# A nanobody against UPF0349 protein KH172YL63_36010

A tyrosine stands out from a largely acidic helix on UPF0349 protein KH172YL63_36010, from Bacillales. With a second helix and a short loop, this forms the site our nanobody addresses. All structures and outcomes here are model predictions, untested by experiment.

Target: MKPIIEFCISNLASGAQKALEILERDPNLDVIEYGCLGYCGKCAQSFYALVNGEVVTGDTPEELVDHIYQFLEENPMF

Starting nanobody: QVQLQESGGGLVQPGGSLRLSCAASGTDYELDIMGWYRQAPGKERELVASIGITGRLKYAESVEGRFTISRDNVKNTLYLQMNSLKPEDTAMYYCRDTIGDSWGQGTQVTVSS

The two are predicted to dock like this:
């Protein structure tokens, strides 16, 4: 089963778009964007995405990608 | 289109050192996460070391302090310096391009007294 990476449109507009573009290259991930993920306060504080429902953050889009892959390695789907 | 070629494996005595190389082609190496994995006979493949897009390093607990991952973005080559080798390090070692999910064919490392 593929890990699900969820971005909100507000976070993408604030600068997370590069992270989404990098992650979309990975055929083993389902990358989904939504209008609002219920974490609007966090959008103002850092770049973030949900990884299988868990919040992962980064100070840059590249750091967010690194943190997402670290999370997946520490929390395998099976 | 990504091709990964490992080299540098061989037979070494306990306490010895080896340096593995992985030549990469057909990828945007600077926007990638690279790693070394190993698999001993009868065991599951495990992560040994990885280097992230930002240069962040991660090591398996069993090799931390003994192995060093590095890369040369000019040569598109990933390295694994293995020091203080132990018989438990005996395995087939694989290079991986994590985002593209590409693997090399592997290079054998054997640590035997």
């Amino acid at each position: 089963m593929k890990p699900i990476i969820e971005f909100c449109i507000s976070n993408l507009a604030s600068g997370a778009q590069k992270a989404l573009e990098i992650l979309e290259r990975d055929p083993n991930l389902d990358v989904i964007e939504y209008g609002c993920l219920g974490y609007c306060g966090k959008c103002a504080q850092s770049f973030y995405a949900l990884v299988n429902g868990e919040v992962v953050t980064g100070d840059t889009p590249e750091e967010l990608v690194d943190h997402i892959y670290q999370f997946l390695e520490e929390n395998p789907m099976f | 289109q990504v091709q990964l070629q490992e080299s540098g494996g061989g037979l070494v005595q306990p306490g010895g050192s080896l340096r593995l190389s992985c030549a990469a082609s057909g990828t945007d190496y600077e926007l990638d996460i690279m790693g070394w994995y190993r698999q001993a006979p009868g065991k599951e493949r495990e992560l040994v070391a990885s280097i992230g897009i930002t240069g962040r390093l991660k090591y398996a607990e069993s090799v931390e302090g003994r192995f060093t991952i590095s890369r040369d973005n000019v040569k598109n080559t990933l390295y694994l310096q293995m020091n203080s080798l132990k018989p438990e390090d005996t395995a087939m070692y694989y290079c991986r391009d994590t985002i593209g999910d590409s693997w090399g064919q592997g290079t054998q490392v054997t640590v035997s007294s």

Numbering runs sequentially along each chain, rather than by an antibody scheme. Every swap is made in the binder, on the best design so far, called the parent.

At the start, binder Ile33, Thr98 and Ile99 rest against the target's Tyr69. In the CDR2 loop, Ile53 and Thr54 hydrogen-bond to target Asp66, while Arg56 and Lys58 pair with target Glu63 and Glu73.

## CDR2 and CDR3 against the helices

Q: Trial 1 swaps isoleucine 53 to histidine and isoleucine 99 to histidine. Would the binder be predicted to hold on more firmly?

A: No, far less firmly. In the parent, Ile53 nestles against target Ile22, Glu62 and Val65, and Ile99 against target Arg25, Asp26 and Tyr69. The variant has no reliable placement. Polar rings may suit these partly greasy surfaces poorly.

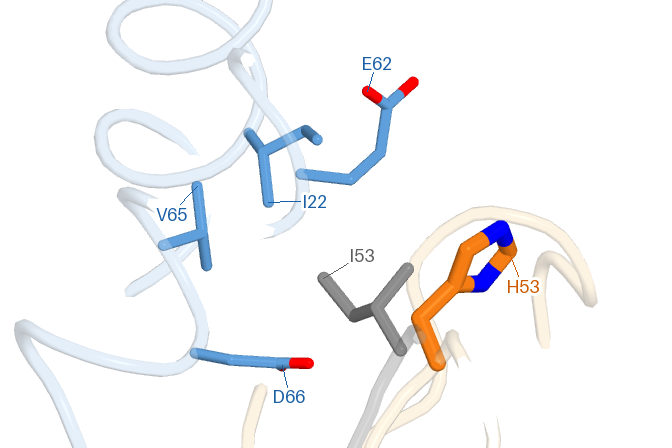
Isoleucine 53 to histidine, laid onto the parent's pose near target Ile22, Glu62, Val65 and Asp66, with the old side chain gray, the new orange and target residues blue. Only one of the repeated predictions is pictured each time, with dashes for its possible hydrogen bonds; the description keeps to bonds found in a majority of the models.

Q: Is predicted binding preserved in trial 2, with glycine 52 to serine and aspartate 101 to proline?

A: No, it is reduced. Gly52 only grazes target Asp66, while Asp101 hydrogen-bonds to target Asn28. Proline cannot offer that side-chain bond and stiffens CDR3, but the variant's pose is too uncertain to confirm a cause.

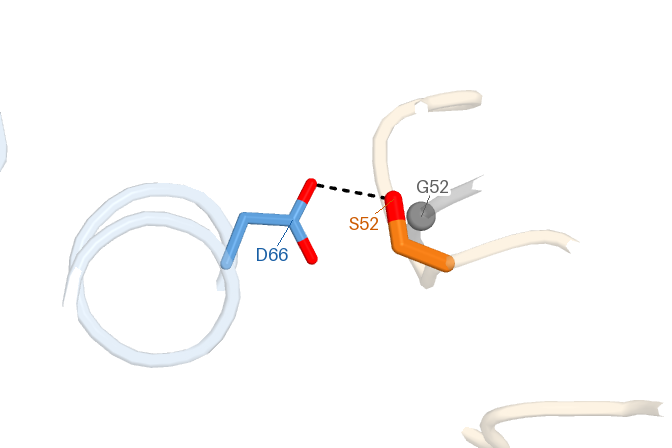
Glycine 52 to serine, beside target Asp66.

Q: Is trial 3, isoleucine 53 to valine with isoleucine 99 to leucine, predicted to bind better, worse or the same?

A: Worse. Both positions stay hydrophobic, yet no dependable pose emerges. Valine is shorter and leucine branches differently, so shape may matter at one or both.

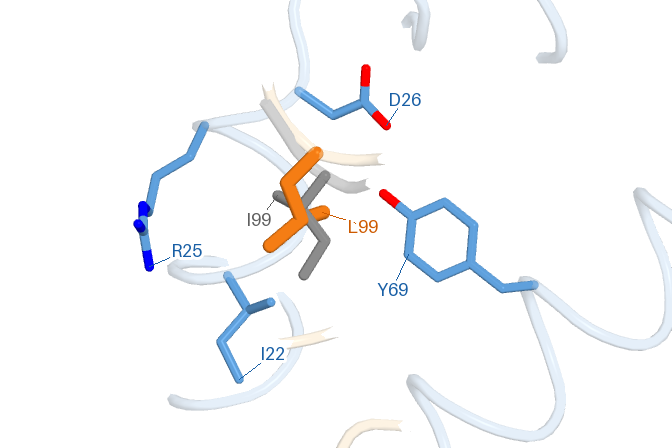
Isoleucine 99 to leucine, near target Ile22, Arg25, Asp26 and Tyr69.

Q: Would lysine 58 to aspartate and isoleucine 99 to arginine, in trial 4, tighten the modelled grip?

A: No, they loosen it. Aspartate replaces the lysine that pairs with target Glu73, and arginine brings positive charge toward target Arg25. Repulsion is plausible, though the model cannot place this variant with confidence. The starting design remains the parent.

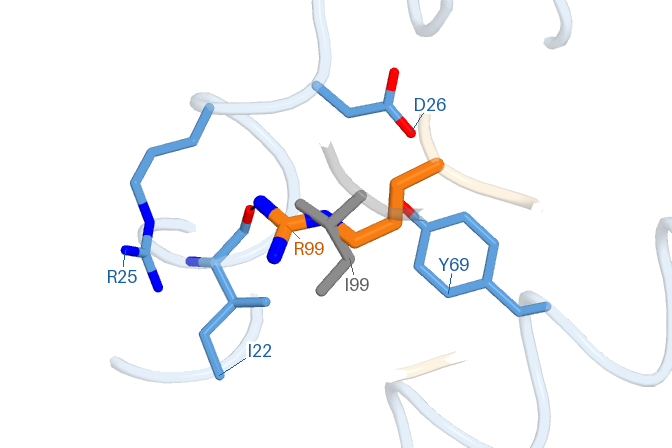
Isoleucine 99 to arginine, near target Ile22, Arg25, Asp26 and Tyr69.

## CDR1 and the polar contacts

Q: Does computed binding survive trial 5, leucine 31 to asparagine with serine 50 to lysine?

A: It survives and improves greatly. Leu31 merely brushes target Lys18 and Arg25, whereas Asn31 hydrogen-bonds to Lys18, lies against Ile22 and bonds through its backbone to Arg25. Ser50 has no lasting contact, but Lys50 forms a salt bridge with target Glu73. Either swap could supply the gain, and both pass into the new parent.

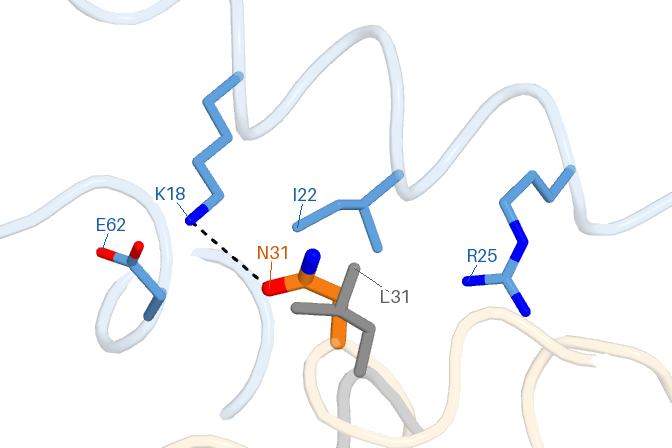
Leucine 31 to asparagine, among target Lys18, Ile22, Arg25 and Glu62.

Q: Trial 6 combines asparagine 31 to isoleucine, lysine 50 to serine and arginine 56 to lysine. Is the prediction better, worse or unchanged?

A: Much worse. Ile31 and Ser50 lose the contacts just gained. Arg56 hydrogen-bonds to target His67 and Gln70 in the parent, but Lys56 only skims Gln70. Losing polar bonds at all three positions probably explains the drop.

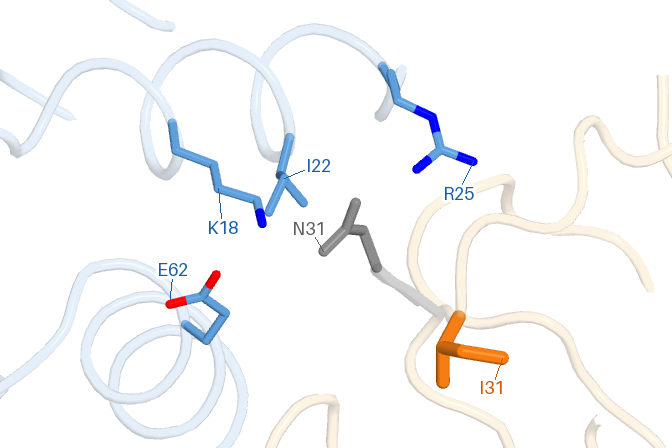
Asparagine 31 to isoleucine, among target Lys18, Ile22, Arg25 and Glu62.

Q: Given threonine 27 to tyrosine, isoleucine 33 to proline and threonine 54 to aspartate, would trial 7 be expected to bind more firmly?

A: No, much less firmly. Tyr27 loses a hydrogen bond to target Arg25, and Pro33 leaves target Tyr69. Asp54 keeps its backbone bond but sets a negative charge beside target Glu63 and Asp66, which likely repel it. Binder Asn31 also loses its contacts, and new ones from Ile53 and Gly100 do not appear to compensate.

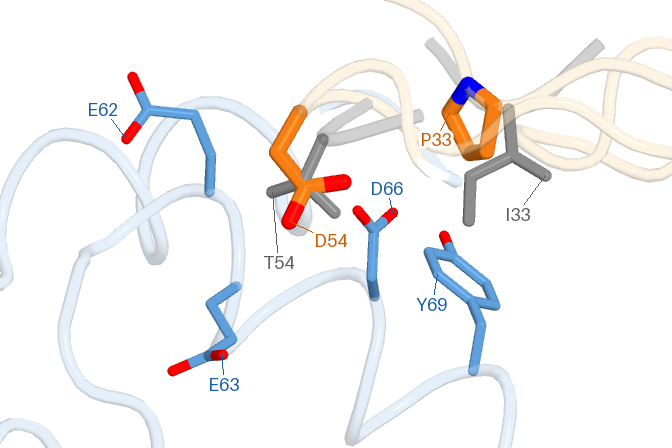
Threonine 54 to aspartate and isoleucine 33 to proline, with target Glu62, Glu63, Asp66 and Tyr69.

## Around the target's Arg25, Asn28 and Glu73

Q: Is predicted binding maintained in trial 8, with aspartate 97 to threonine and isoleucine 99 to tryptophan?

A: No, it falls sharply, and the pose becomes uncertain. Asp97 has only a glancing contact with target Arg25. Tryptophan may be too bulky for Ile99's place between Arg25 and Tyr69.

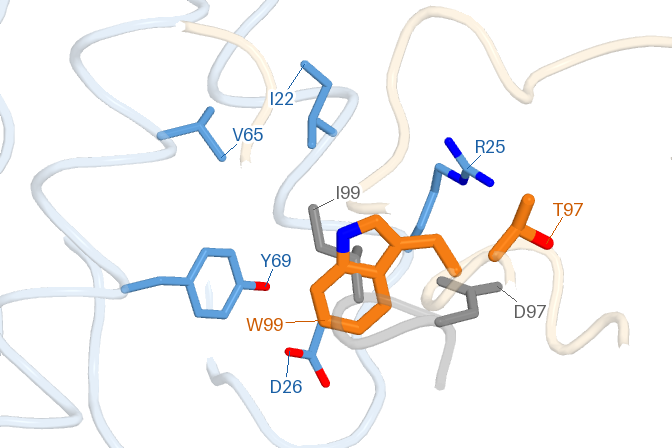
Isoleucine 99 to tryptophan and aspartate 97 to threonine, near target Ile22, Arg25, Asp26, Val65 and Tyr69.

Q: How does trial 9, glycine 55 to asparagine with aspartate 101 to glycine, compare with the parent in the model?

A: About the same, so the parent stays. Position 55 grazes target Asp66 either way. Gly101 gives up the hydrogen bond to target Asn28, suggesting that this bond is dispensable and that its loss alone does not explain trial 2.

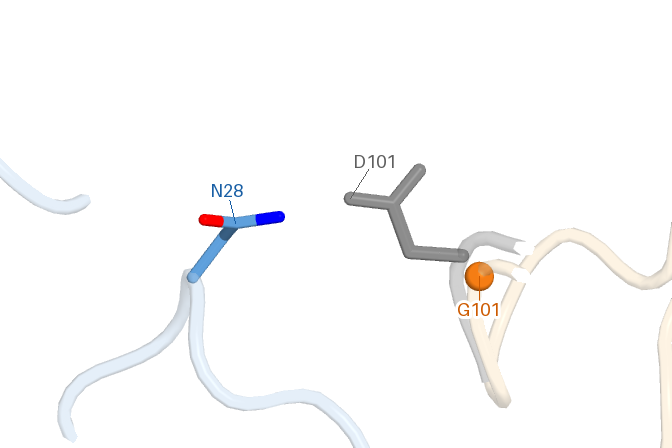
Aspartate 101 to glycine, beside target Asn28.

Q: Would trial 10 be predicted to grip harder, with threonine 27 to isoleucine, aspartate 97 to phenylalanine and isoleucine 99 to proline?

A: No, far more weakly, with no trustworthy pose. Isoleucine lacks Thr27's hydroxyl for bonding to target Arg25, phenylalanine adds bulk, and proline may distort CDR3 where it meets target Tyr69.

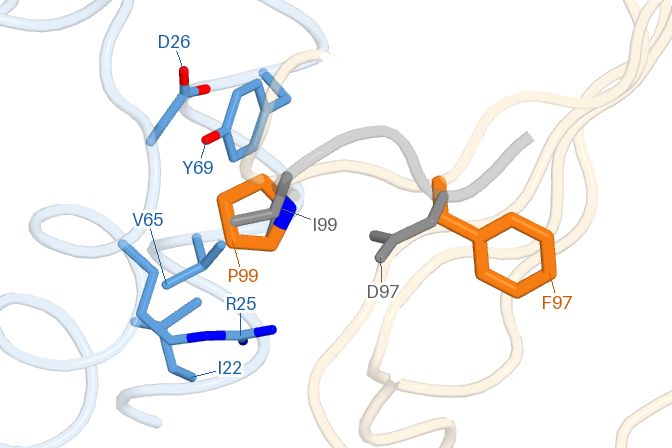
Isoleucine 99 to proline and aspartate 97 to phenylalanine, near target Ile22, Arg25, Asp26, Val65 and Tyr69.

Q: Does modelled binding hold up in trial 11, with aspartate 28 to serine and lysine 50 to threonine?

A: No, it declines. Ser28 loses a faint touch on target Arg25, and short, neutral Thr50 cannot bridge to target Glu73. Binder Asn31 also releases target Lys18. As in trial 6, the lost salt bridge is a likely contributor.

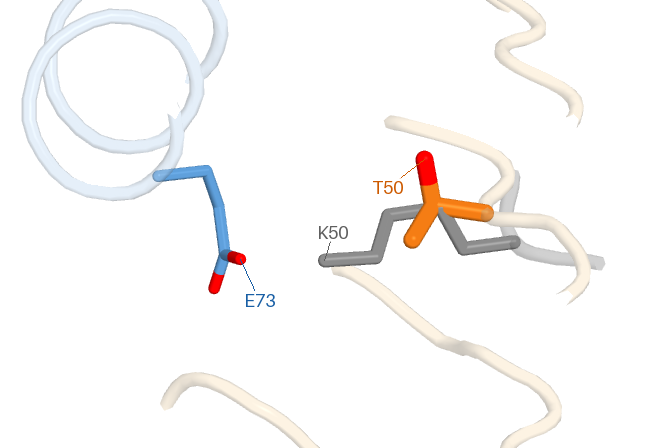
Lysine 50 to threonine, beside target Glu73.

## Along the target's Asp66 helix

Q: Trial 12 brings tyrosine 29 to phenylalanine, glycine 52 to phenylalanine and threonine 98 to isoleucine. Is predicted binding better, worse or the same?

A: Better. Position 29 stays clear of the target, and Ile98 trades Thr98's packing against target Tyr69 for a light touch on Asp26. Phe52 now lies against target Asp66, as does Thr54, and binder Asp101 meets target Pro27. The ring may fill space that glycine leaves empty, although no trial isolates it. All three swaps carry forward.

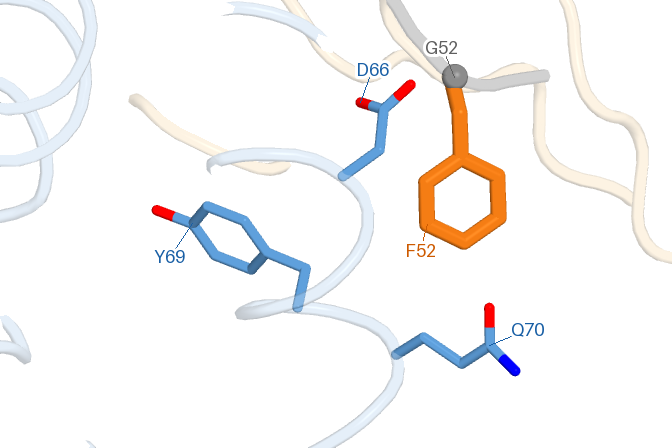
Glycine 52 to phenylalanine, near target Asp66, Tyr69 and Gln70.

Q: With isoleucine 53 to valine and arginine 56 to histidine, would trial 13 hold more tightly in the model?

A: No, about as tightly as the parent, which is retained. Val53 keeps target Glu62 and the backbone bond to Asp66 but loses Ile22 and Val65. His56 drops the hydrogen bond to target Gln70, and binder Asp32 its salt bridge with target Arg25. These losses cost surprisingly little, hinting that leucine 99 was the greater problem in trial 3.

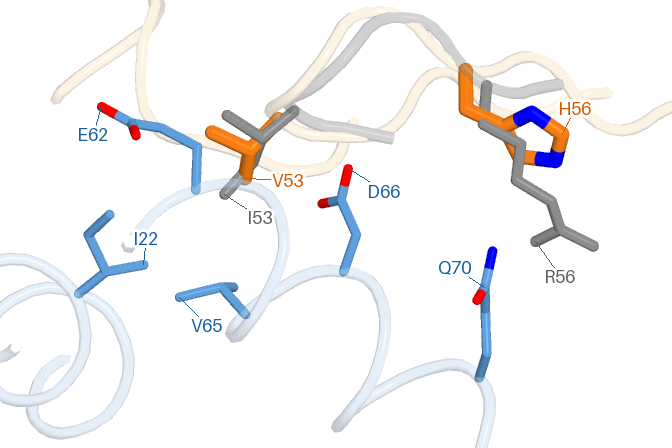
Isoleucine 53 to valine and arginine 56 to histidine, with target Ile22, Glu62, Val65, Asp66 and Gln70.

## Between the target's Arg25 and Tyr69

Q: Is computed binding preserved in trial 14, with aspartate 97 to asparagine and glycine 100 to threonine?

A: Preserved and improved, making this the parent. Position 97 has no stable contact before or after, and position 100 still just brushes target Arg25 and Pro27. Binder Ile99 and Asp101 even lose packing against target Asp26 and Pro27, respectively. The contacts do not explain the gain.

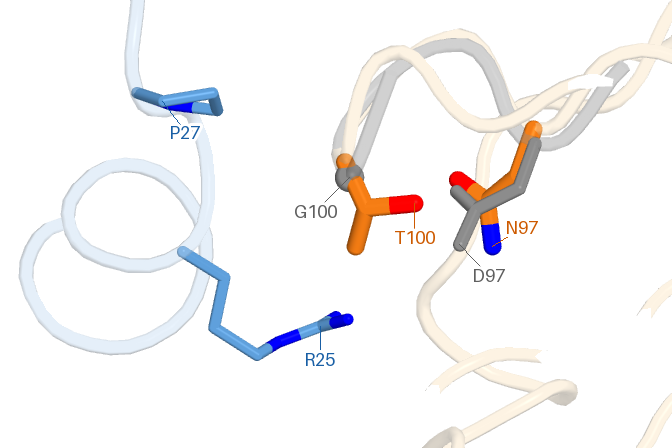
Glycine 100 to threonine and aspartate 97 to asparagine, near target Arg25 and Pro27.

Q: Where does the prediction put trial 15, isoleucine 99 to arginine with threonine 100 to serine, relative to the parent?

A: Far below it. Ile99 now sits against target Ile22, Arg25 and Tyr69, while Thr100 is peripheral. As in trial 4, no convincing pose emerges, perhaps because a long, charged side chain fits this hydrophobic spot badly.

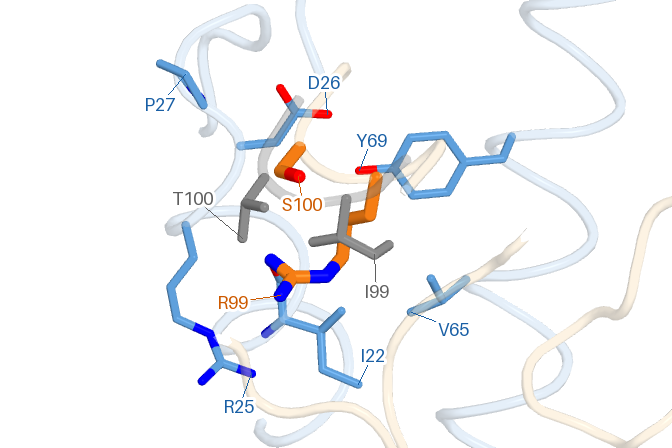
Isoleucine 99 to arginine and threonine 100 to serine, near target Ile22, Arg25, Asp26, Pro27, Val65 and Tyr69.

Q: Would aspartate 32 to tyrosine and isoleucine 99 to methionine give trial 16 a firmer predicted hold?

A: No, a much weaker one. Tyr32 leans on target Arg25 without Asp32's salt bridge, and Met99 keeps target Ile22 and Tyr69 but loses Arg25. Binder Asp28 picks up a bridge to Arg25, yet Asn31 loses its hydrogen bonds and Ile53 leaves target Ile22. The disruption seems to spread beyond the swapped positions.

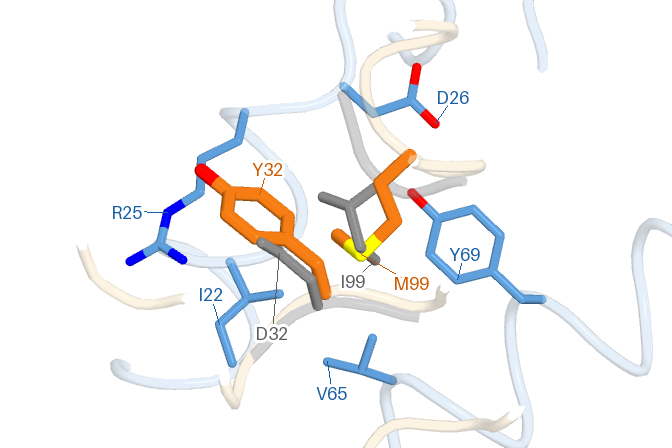
Isoleucine 99 to methionine and aspartate 32 to tyrosine, near target Ile22, Arg25, Asp26, Val65 and Tyr69.

## What this target wants

The best design comes from trial 14 and includes the swaps of trials 5 and 12. It is predicted to bind far better than the start, with a confidently modelled interface.

Final nanobody: QVQLQESGGGLVQPGGSLRLSCAASGTDFENDIMGWYRQAPGKERELVAKIFITGRLKYAESVEGRFTISRDNVKNTLYLQMNSLKPEDTAMYYCRNIITDSWGQGTQVTVSS

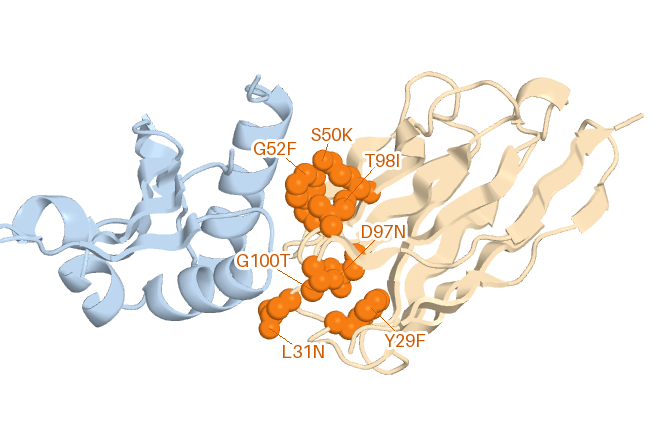
The final complex, with the target pale blue, the binder pale orange and side chains that differ from the start as orange spheres.

The predictions favor a hydrophobic center, with binder Ile33, Ile98 and Ile99 against target Tyr69. Position 99 appears the most demanding: every replacement fares worse, though always alongside other swaps.

Along the acidic helix, they favor Phe52 against target Asp66, a branched hydrophobic residue at 53, neutral Thr54 for hydrogen bonding, and Lys50 and Lys58 facing target Glu73. On the other helix, they favor polar Asn31 for target Lys18 and Arg25, with Asp32 pairing with Arg25. Binder positions 55, 56 and 101 look more forgiving.

The predictions argue against negative charge at binder positions 54 and 58, short neutral side chains at 50, hydrophobic ones at 31, and proline at the contact positions where it was tried.